The target is a cold shock domain-containing protein from Escherichia coli.

Target sequence: MEGVIKWFSEEKGYGFITATNNIDYYFHVSDIKGSLLPEKGQNAHFNAESTSKGHRAKNITLTKNNIASDNRLDFCKNCNKKSFQE

Starting antibody Fv, numbered sequentially along each chain: VH: QVQLQQSDAELVKPGASVKISCKASGYTFDRFYMHWVKQKPEQGLEWIGYIRMGDGSTKYNEKFKGKATLTADKSSSTAYMQLNSLTSEDSAVYFCKMVPGEYWGQGTTLTVSS VL: DIVMTQSQKFMSTSLGNRVSVTCKASQNVGNDVAWFQQKPGQSPKTLIYSAILNLSGVPDRFTGSGSGTDFTLTINNVQSEDLAEYFCQQSLNSLATFGGGTKLEIK

The two are predicted to dock like this:
Amino acid sequence: MEGVIKWFSEEKGYGFITATNNIDYYFHVSDIKGSLLPEKGQNAHFNAESTSKGHRAKNITLTKNNIASDNRLDFCKNCNKKSFQE
Amino acid sequence: QVQLQQSDAELVKPGASVKISCKASGYTFDRFYMHWVKQKPEQGLEWIGYIRMGDGSTKYNEKFKGKATLTADKSSSTAYMQLNSLTSEDSAVYFCKMVPGEYWGQGTTLTVSS
Amino acid sequence: DIVMTQSQKFMSTSLGNRVSVTCKASQNVGNDVAWFQQKPGQSPKTLIYSAILNLSGVPDRFTGSGSGTDFTLTINNVQSEDLAEYFCQQSLNSLATFGGGTKLEIK
């Protein structure tokens, strides 16, 4: 499945991917293949899972492609306050 | 796979200082945080602080300011914790933990004995 | 300081049963809670992040629940390898504190 990194917290080690179907998938950095940290706007390939806690992304591969939109500052300042039950 | 290797156990006298190391190997992110945690027998875990490996910035639990000093060597992916003015209350197992990711070192036992 | 309280220091159960380990925060910590398992002589192992989410490789019989101040780790179908001490941790505002721990034993 394809999507774009919506946000990621380096301190907390988790974030969300918005898939091409406009569904948000949560992920933990331990599910990313390779050694690169995700950045907002990166394209990602992943395996989608539906769980009792929501939509989860696993086996994530990041690509180094255009991040056209960019720099929406600070949306992750309080990422720990967001619910994963959406 | 990431592995965190901590330095060997230490036996030291009160008033001394000690420097514990934690080396990351196997798989590294571009940047990560190294956290340090203290565990005394029959007591819980205490968070000491972290160092961000990319820029060397630190954050400390107030309880450990002046006791612990966190440093890093980016070229060797090694974090260090120095503990000063040791007392028997500093006798514990000390763990490093890498974030992002949930990788723990094997622990370093510190014994402060008069 | 945010205090994390695990009111039961010891819990006993039988294989196959369900147990719940509780943790109470002294103030609202949102979802910034993690749960750890520690077996004797070993490093802690993270089970749950963001209060409710399992790390990869953690069996589904481990379930995190709660938000705000009241958090629970539930272990369904307890196995012999689940005999350990369990700790909660909050990390609101990048300052972490741990609960006192709950040791799980088999009768």

All structures and binding effects described here were computed, not measured in a lab.

The first step paired heavy-chain p.Gly101Ala with light-chain p.Asp32Tyr. Gly101 grazed the target's His28 and Val29, while Asp32 formed a salt bridge with its Lys12. Together, the swaps were predicted to destabilize the complex. No reliable pose emerged, but tyrosine lacks the charge for that bridge, which may have mattered.

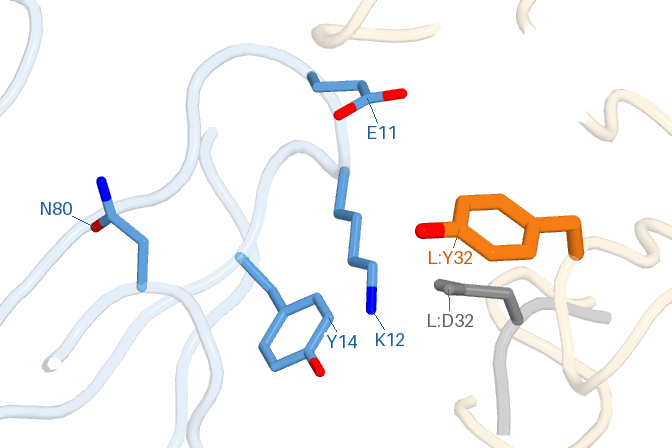
Light-chain p.Asp32Tyr near target Glu11, Lys12 and Tyr14, with the old side chain gray, the new one orange and target residues blue. In every panel, a dashed line is a polar contact in that particular model; the discussion ignores those that don't recur across predictions.

The second step combined light-chain p.Asp32Pro and p.Ser50Ile, replacing the partner of target Lys12 and a serine resting against target Phe84. This variant was predicted to bind more loosely than the parent, the best design so far. Its pose was uncertain too. Both steps removed the same negative charge, suggesting it was useful, though neither isolated it.

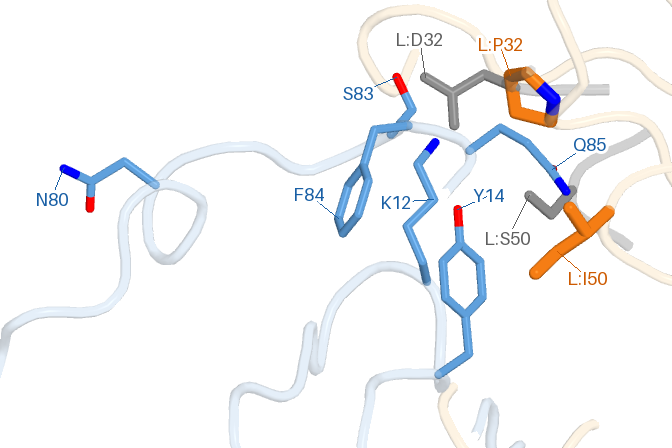
Light-chain p.Asp32Pro and p.Ser50Ile near target Lys12, Tyr14 and Phe84.

Next came heavy-chain p.Arg31Asp and p.Tyr33Glu in CDR-H1. Arg31 formed a salt bridge with target Glu10 and touched Leu37, while Tyr33 lay against target Glu10 and Glu11. Binding was expected to be far weaker than the parent's. The variant could not be placed with confidence, plausibly because two new acids would repel this acidic target loop.

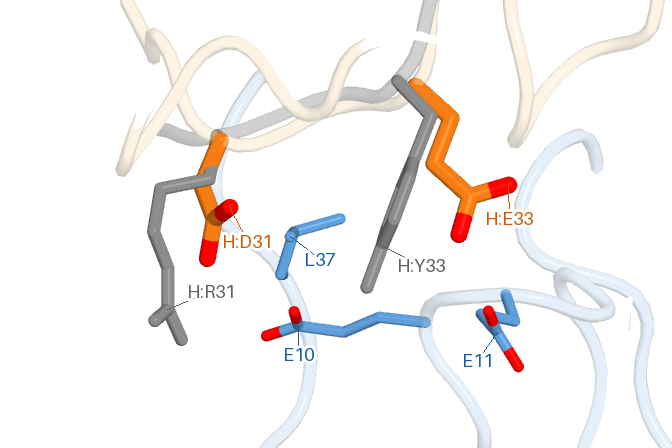
Heavy-chain p.Arg31Asp and p.Tyr33Glu, overlaid on the parent's pose, near target Glu10, Glu11 and Leu37.

Light-chain p.Leu92Ile changed a CDR-L3 residue with no consistent target contact. The variant was predicted to bind about as avidly as the parent, which was retained. Isoleucine found no partner either. Light-chain Ser50 and Leu53 lost touch with target Phe84, apparently at little cost.

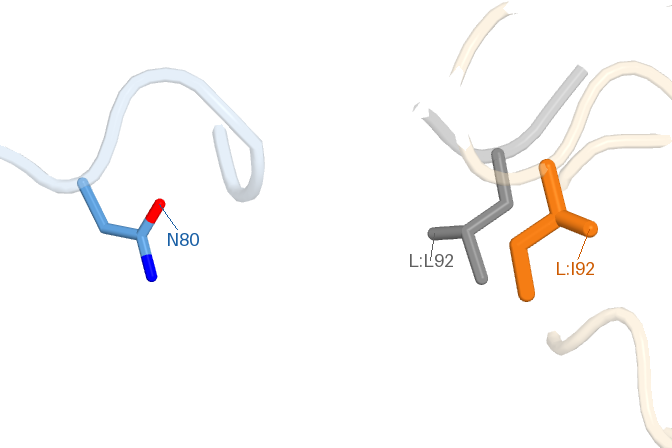
Light-chain p.Leu92Ile near target Asn80.

Heavy-chain p.Phe29Tyr added a hydroxyl to a CDR-H1 ring that had no regular contact with the target. In the model, this looked like a better binder, and it became the parent. The tyrosine settled against target Val29, Ser35 and Leu37, where a short helix leads into a loop. An aromatic ring with a polar tip probably suited that mix of greasy and polar surface.

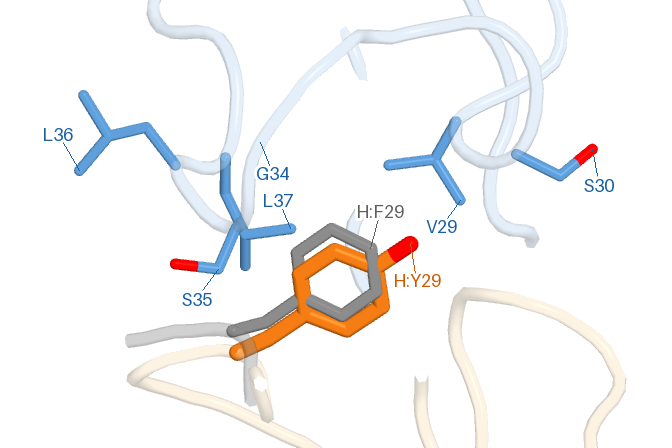
Heavy-chain p.Phe29Tyr near target Val29, Ser35 and Leu37.

Light-chain p.Tyr49Ser removed a framework ring lying against Tyr14 and His28 on the target's strands. The predicted hold on the target became much weaker. Serine hydrogen-bonded to His28, but the pose shifted. Light-chain Ser56 traded its hydrogen bond to target Asp31 for one to Ser30, while heavy-chain Tyr29 lost target Val29 and heavy-chain Arg31 lost target Leu37. In this parent, a small polar group seemingly could not replace the ring's packing.

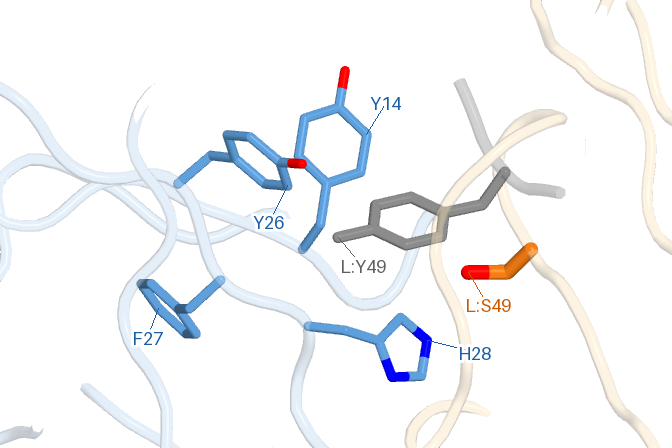
Light-chain p.Tyr49Ser near target Tyr14, Tyr26 and His28.

The following step combined light-chain p.Tyr49Trp and p.Leu53Phe. Tyr49 sat on target Tyr14 and His28, and Leu53 on target Tyr26. The pair destabilized the modelled complex. Tryptophan kept the old contacts and also reached target Tyr26 and Phe27, while phenylalanine stayed on Tyr26. Heavy-chain Val99, however, lost target Glu11. Two bulkier residues may have crowded this aromatic patch.

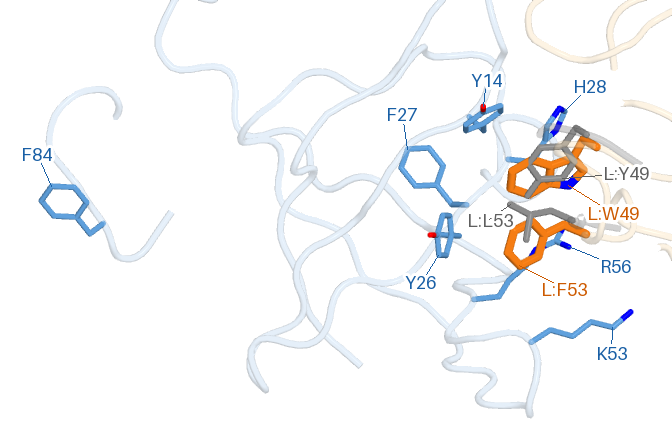
Light-chain p.Tyr49Trp and p.Leu53Phe near target Tyr14, Tyr26, Phe27 and His28.

Heavy-chain p.Arg31Tyr replaced the arginine that paired with target Glu10 and leaned on Leu37. Predicted binding was looser than the parent's. Tyrosine still touched Glu10, but the salt bridge and Leu37 contact disappeared, as did the contact between heavy-chain Val99 and target Glu11. This lone swap suggested that a long, positive side chain suited the position.

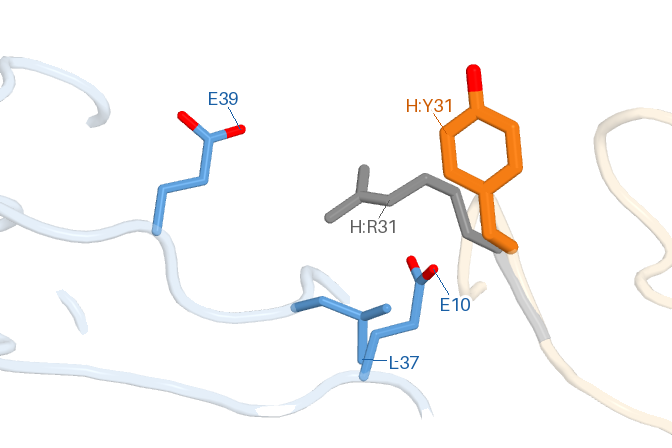
Heavy-chain p.Arg31Tyr near target Glu10, Leu37 and Glu39.

Heavy-chain p.Tyr50His arrived with light-chain p.Leu92Phe. Tyr50 only brushed target Glu11 in this parent, and Leu92 had no lasting contact. The variant was expected to show weaker binding. Histidine likewise brushed Glu11 and phenylalanine engaged nothing consistently, so the contacts did not explain the drop.

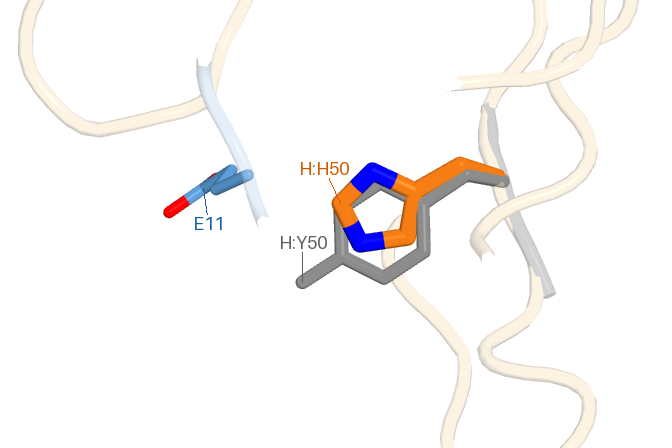
Heavy-chain p.Tyr50His near target Glu11.

Heavy-chain p.Tyr29Phe was then paired with light-chain p.Ile52Ala. Tyr29 rested on target Val29, Ser35 and Leu37, and Ile52 on target Lys53. This binder was predicted to bind less avidly than the parent. Alanine still reached Lys53, but the restored phenylalanine lost tyrosine's contacts. That agreed with the earlier gain from tyrosine, although the alanine may have contributed.

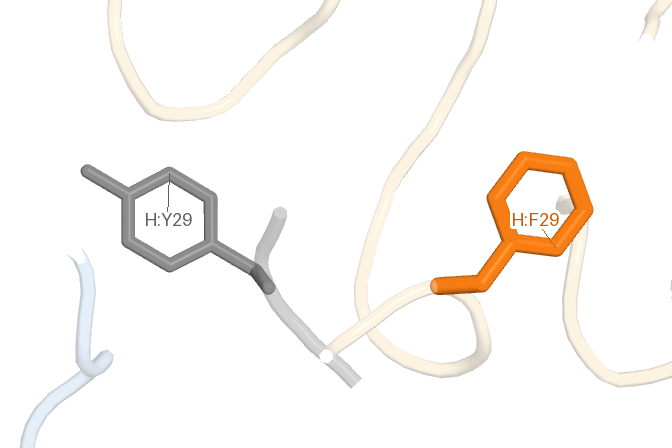
Heavy-chain p.Tyr29Phe, with the parent overlaid on the new pose and no target residue close enough to draw.

The next step joined heavy-chain p.Gly101Tyr to light-chain p.Tyr49Val. Gly101, in CDR-H3, skimmed target His28, Val29 and Ser30, while Tyr49 lay on target Tyr14 and His28. The result looked like a better binder in the prediction and became the parent.

The pose shifted, with heavy-chain Tyr101 covering target Val29, Ser35 and Leu37 and hydrogen-bonding to the Ser35 backbone. Heavy-chain Tyr29 gave up Val29 and Leu37. Light-chain Val49 only grazed the target, but light-chain Leu53 picked up target Tyr14 and His28. The new ring and the leucine may together have made light-chain Tyr49 dispensable, though neither swap was tested alone.

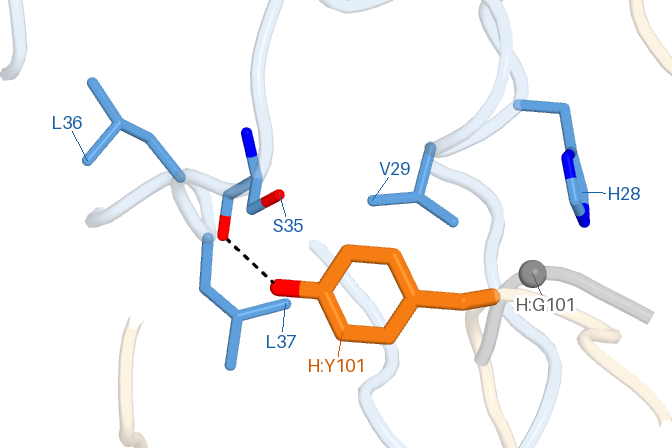
Heavy-chain p.Gly101Tyr near target Val29, Ser35 and Leu37.

Light-chain p.Asn54Tyr and p.Leu55Ile altered CDR-L2, where Asn54 made a backbone hydrogen bond with target Arg56 and Leu55 touched target His28. The computed hold on the target was far weaker. Tyrosine kept the backbone bond, lay against Arg56 and hydrogen-bonded to target Glu49. Isoleucine stayed on His28, but light-chain Leu53 lost it. Isoleucine's branching near the backbone might have disturbed the loop, though the contacts hardly explained so large a drop.

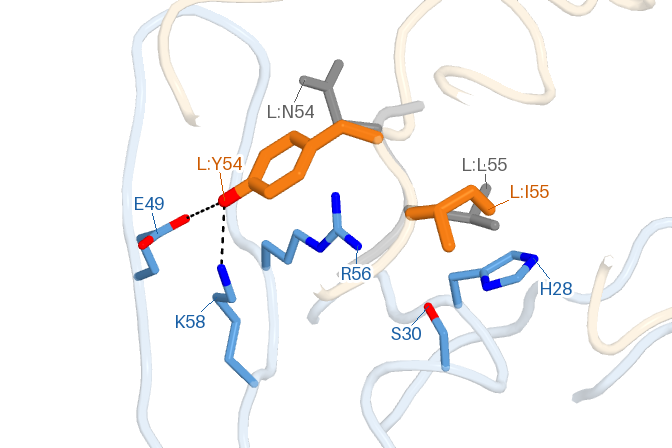
Light-chain p.Asn54Tyr and p.Leu55Ile near target His28, Glu49 and Arg56.

Heavy-chain p.Tyr33Asn came with heavy-chain p.Tyr101Phe. Tyr33 touched target Glu11, while Tyr101 covered target Val29, Ser35 and Leu37 and bonded to the Ser35 backbone. The swaps were predicted to stabilize the complex, and both were carried forward. Phenylalanine kept the packing without the hydrogen bond. Asparagine made no consistent contact, and light-chain Ser94 lost its bond to target Glu11. The ring therefore seemed to matter more than its hydroxyl, but the contacts left the gain unexplained.

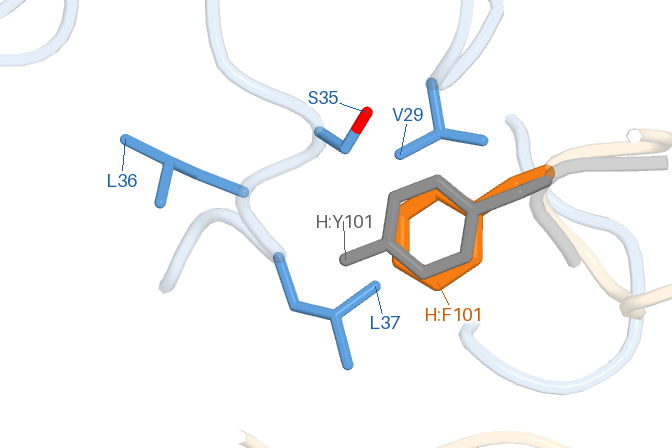
Heavy-chain p.Tyr101Phe near target Val29, Ser35 and Leu37.

Heavy-chain p.Pro100Val was combined with light-chain p.Leu55Ile. Pro100 sat against target Val29, and Leu55 against target His28. The variant was predicted to bind far more loosely, and no dependable pose emerged. Proline's rigidity may have shaped CDR-H3, but p.Leu55Ile had now appeared in two large losses, so either swap could have been responsible.

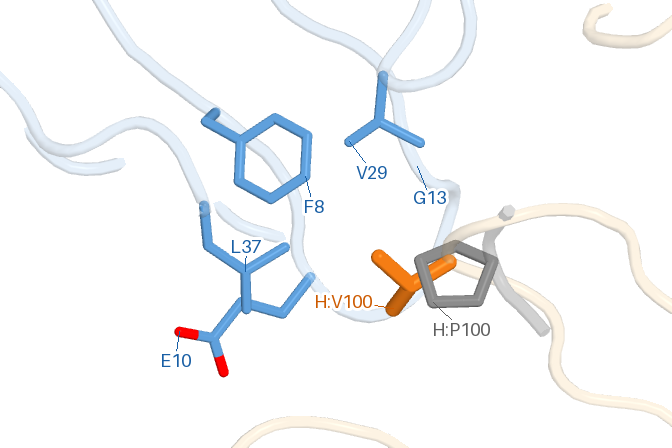
Heavy-chain p.Pro100Val near target Phe8, Val29 and Leu37.

Heavy-chain p.Phe101Tyr was paired with light-chain p.Ile52Phe. Phe101 covered target Val29, Ser35 and Leu37, and Ile52 touched target Phe84. Binding was expected to be weaker than the parent's. Tyrosine kept Val29 and Leu37 but lost Ser35, as did heavy-chain Tyr103, which had hydrogen-bonded to it. Light-chain Phe52 met target Lys53 instead of Phe84. Either rearrangement could have caused the decline.

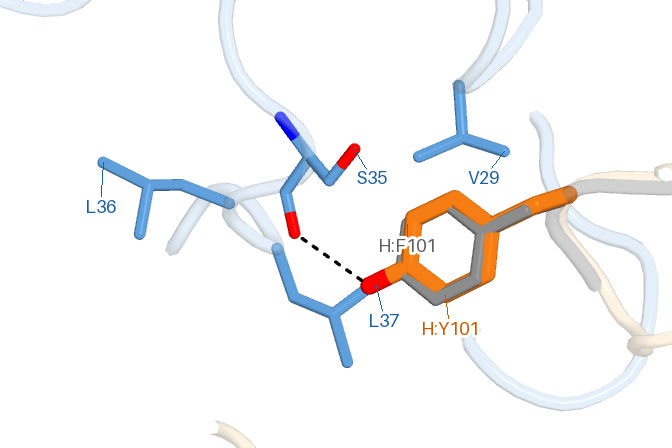
Heavy-chain p.Phe101Tyr near target Val29, Ser35 and Leu37.

The best design overall came from the thirteenth step and carried heavy-chain p.Phe29Tyr, p.Tyr33Asn and p.Gly101Phe plus light-chain p.Tyr49Val. It was predicted to bind far better than the starting antibody, with a confidently modelled interface.

Final sequence: VH: QVQLQQSDAELVKPGASVKISCKASGYTYDRFNMHWVKQKPEQGLEWIGYIRMGDGSTKYNEKFKGKATLTADKSSSTAYMQLNSLTSEDSAVYFCKMVPFEYWGQGTTLTVSS VL: DIVMTQSQKFMSTSLGNRVSVTCKASQNVGNDVAWFQQKPGQSPKTLIVSAILNLSGVPDRFTGSGSGTDFTLTINNVQSEDLAEYFCQQSLNSLATFGGGTKLEIK

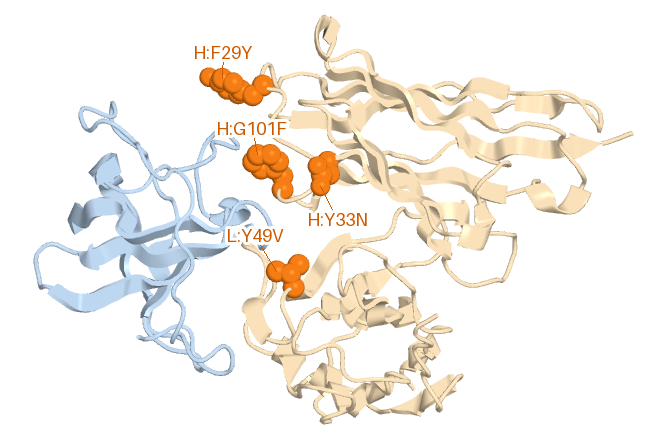
The final complex, with the target pale blue, the binder pale orange and side chains that differ from the start as orange spheres.

The predictions favored covering the target's Val29, Ser35 and Leu37 with an aromatic ring, best supplied by heavy-chain Phe101, with heavy-chain Pro100 beside it and heavy-chain Tyr103 bonding to Ser35. Heavy-chain Tyr29 helped earlier but was not among the main final contacts. On the target's Tyr14, Tyr26 and His28, they favored medium-sized hydrophobic residues, namely light-chain Leu53 and Leu55, while light-chain Asn54 and Ser56 made backbone hydrogen bonds with target Arg56 and Ser30. They also favored complementary charges: heavy-chain Arg31 opposite target Glu10, and light-chain Asp32 opposite target Lys12.

Designs fared worse when they gave up those salt bridges, put acids beside target Glu10 and Glu11, added bulk over the aromatic strands, or placed serine at light-chain position 49. Those that replaced heavy-chain Pro100 or light-chain Leu55 also suffered, although those swaps were never tested alone.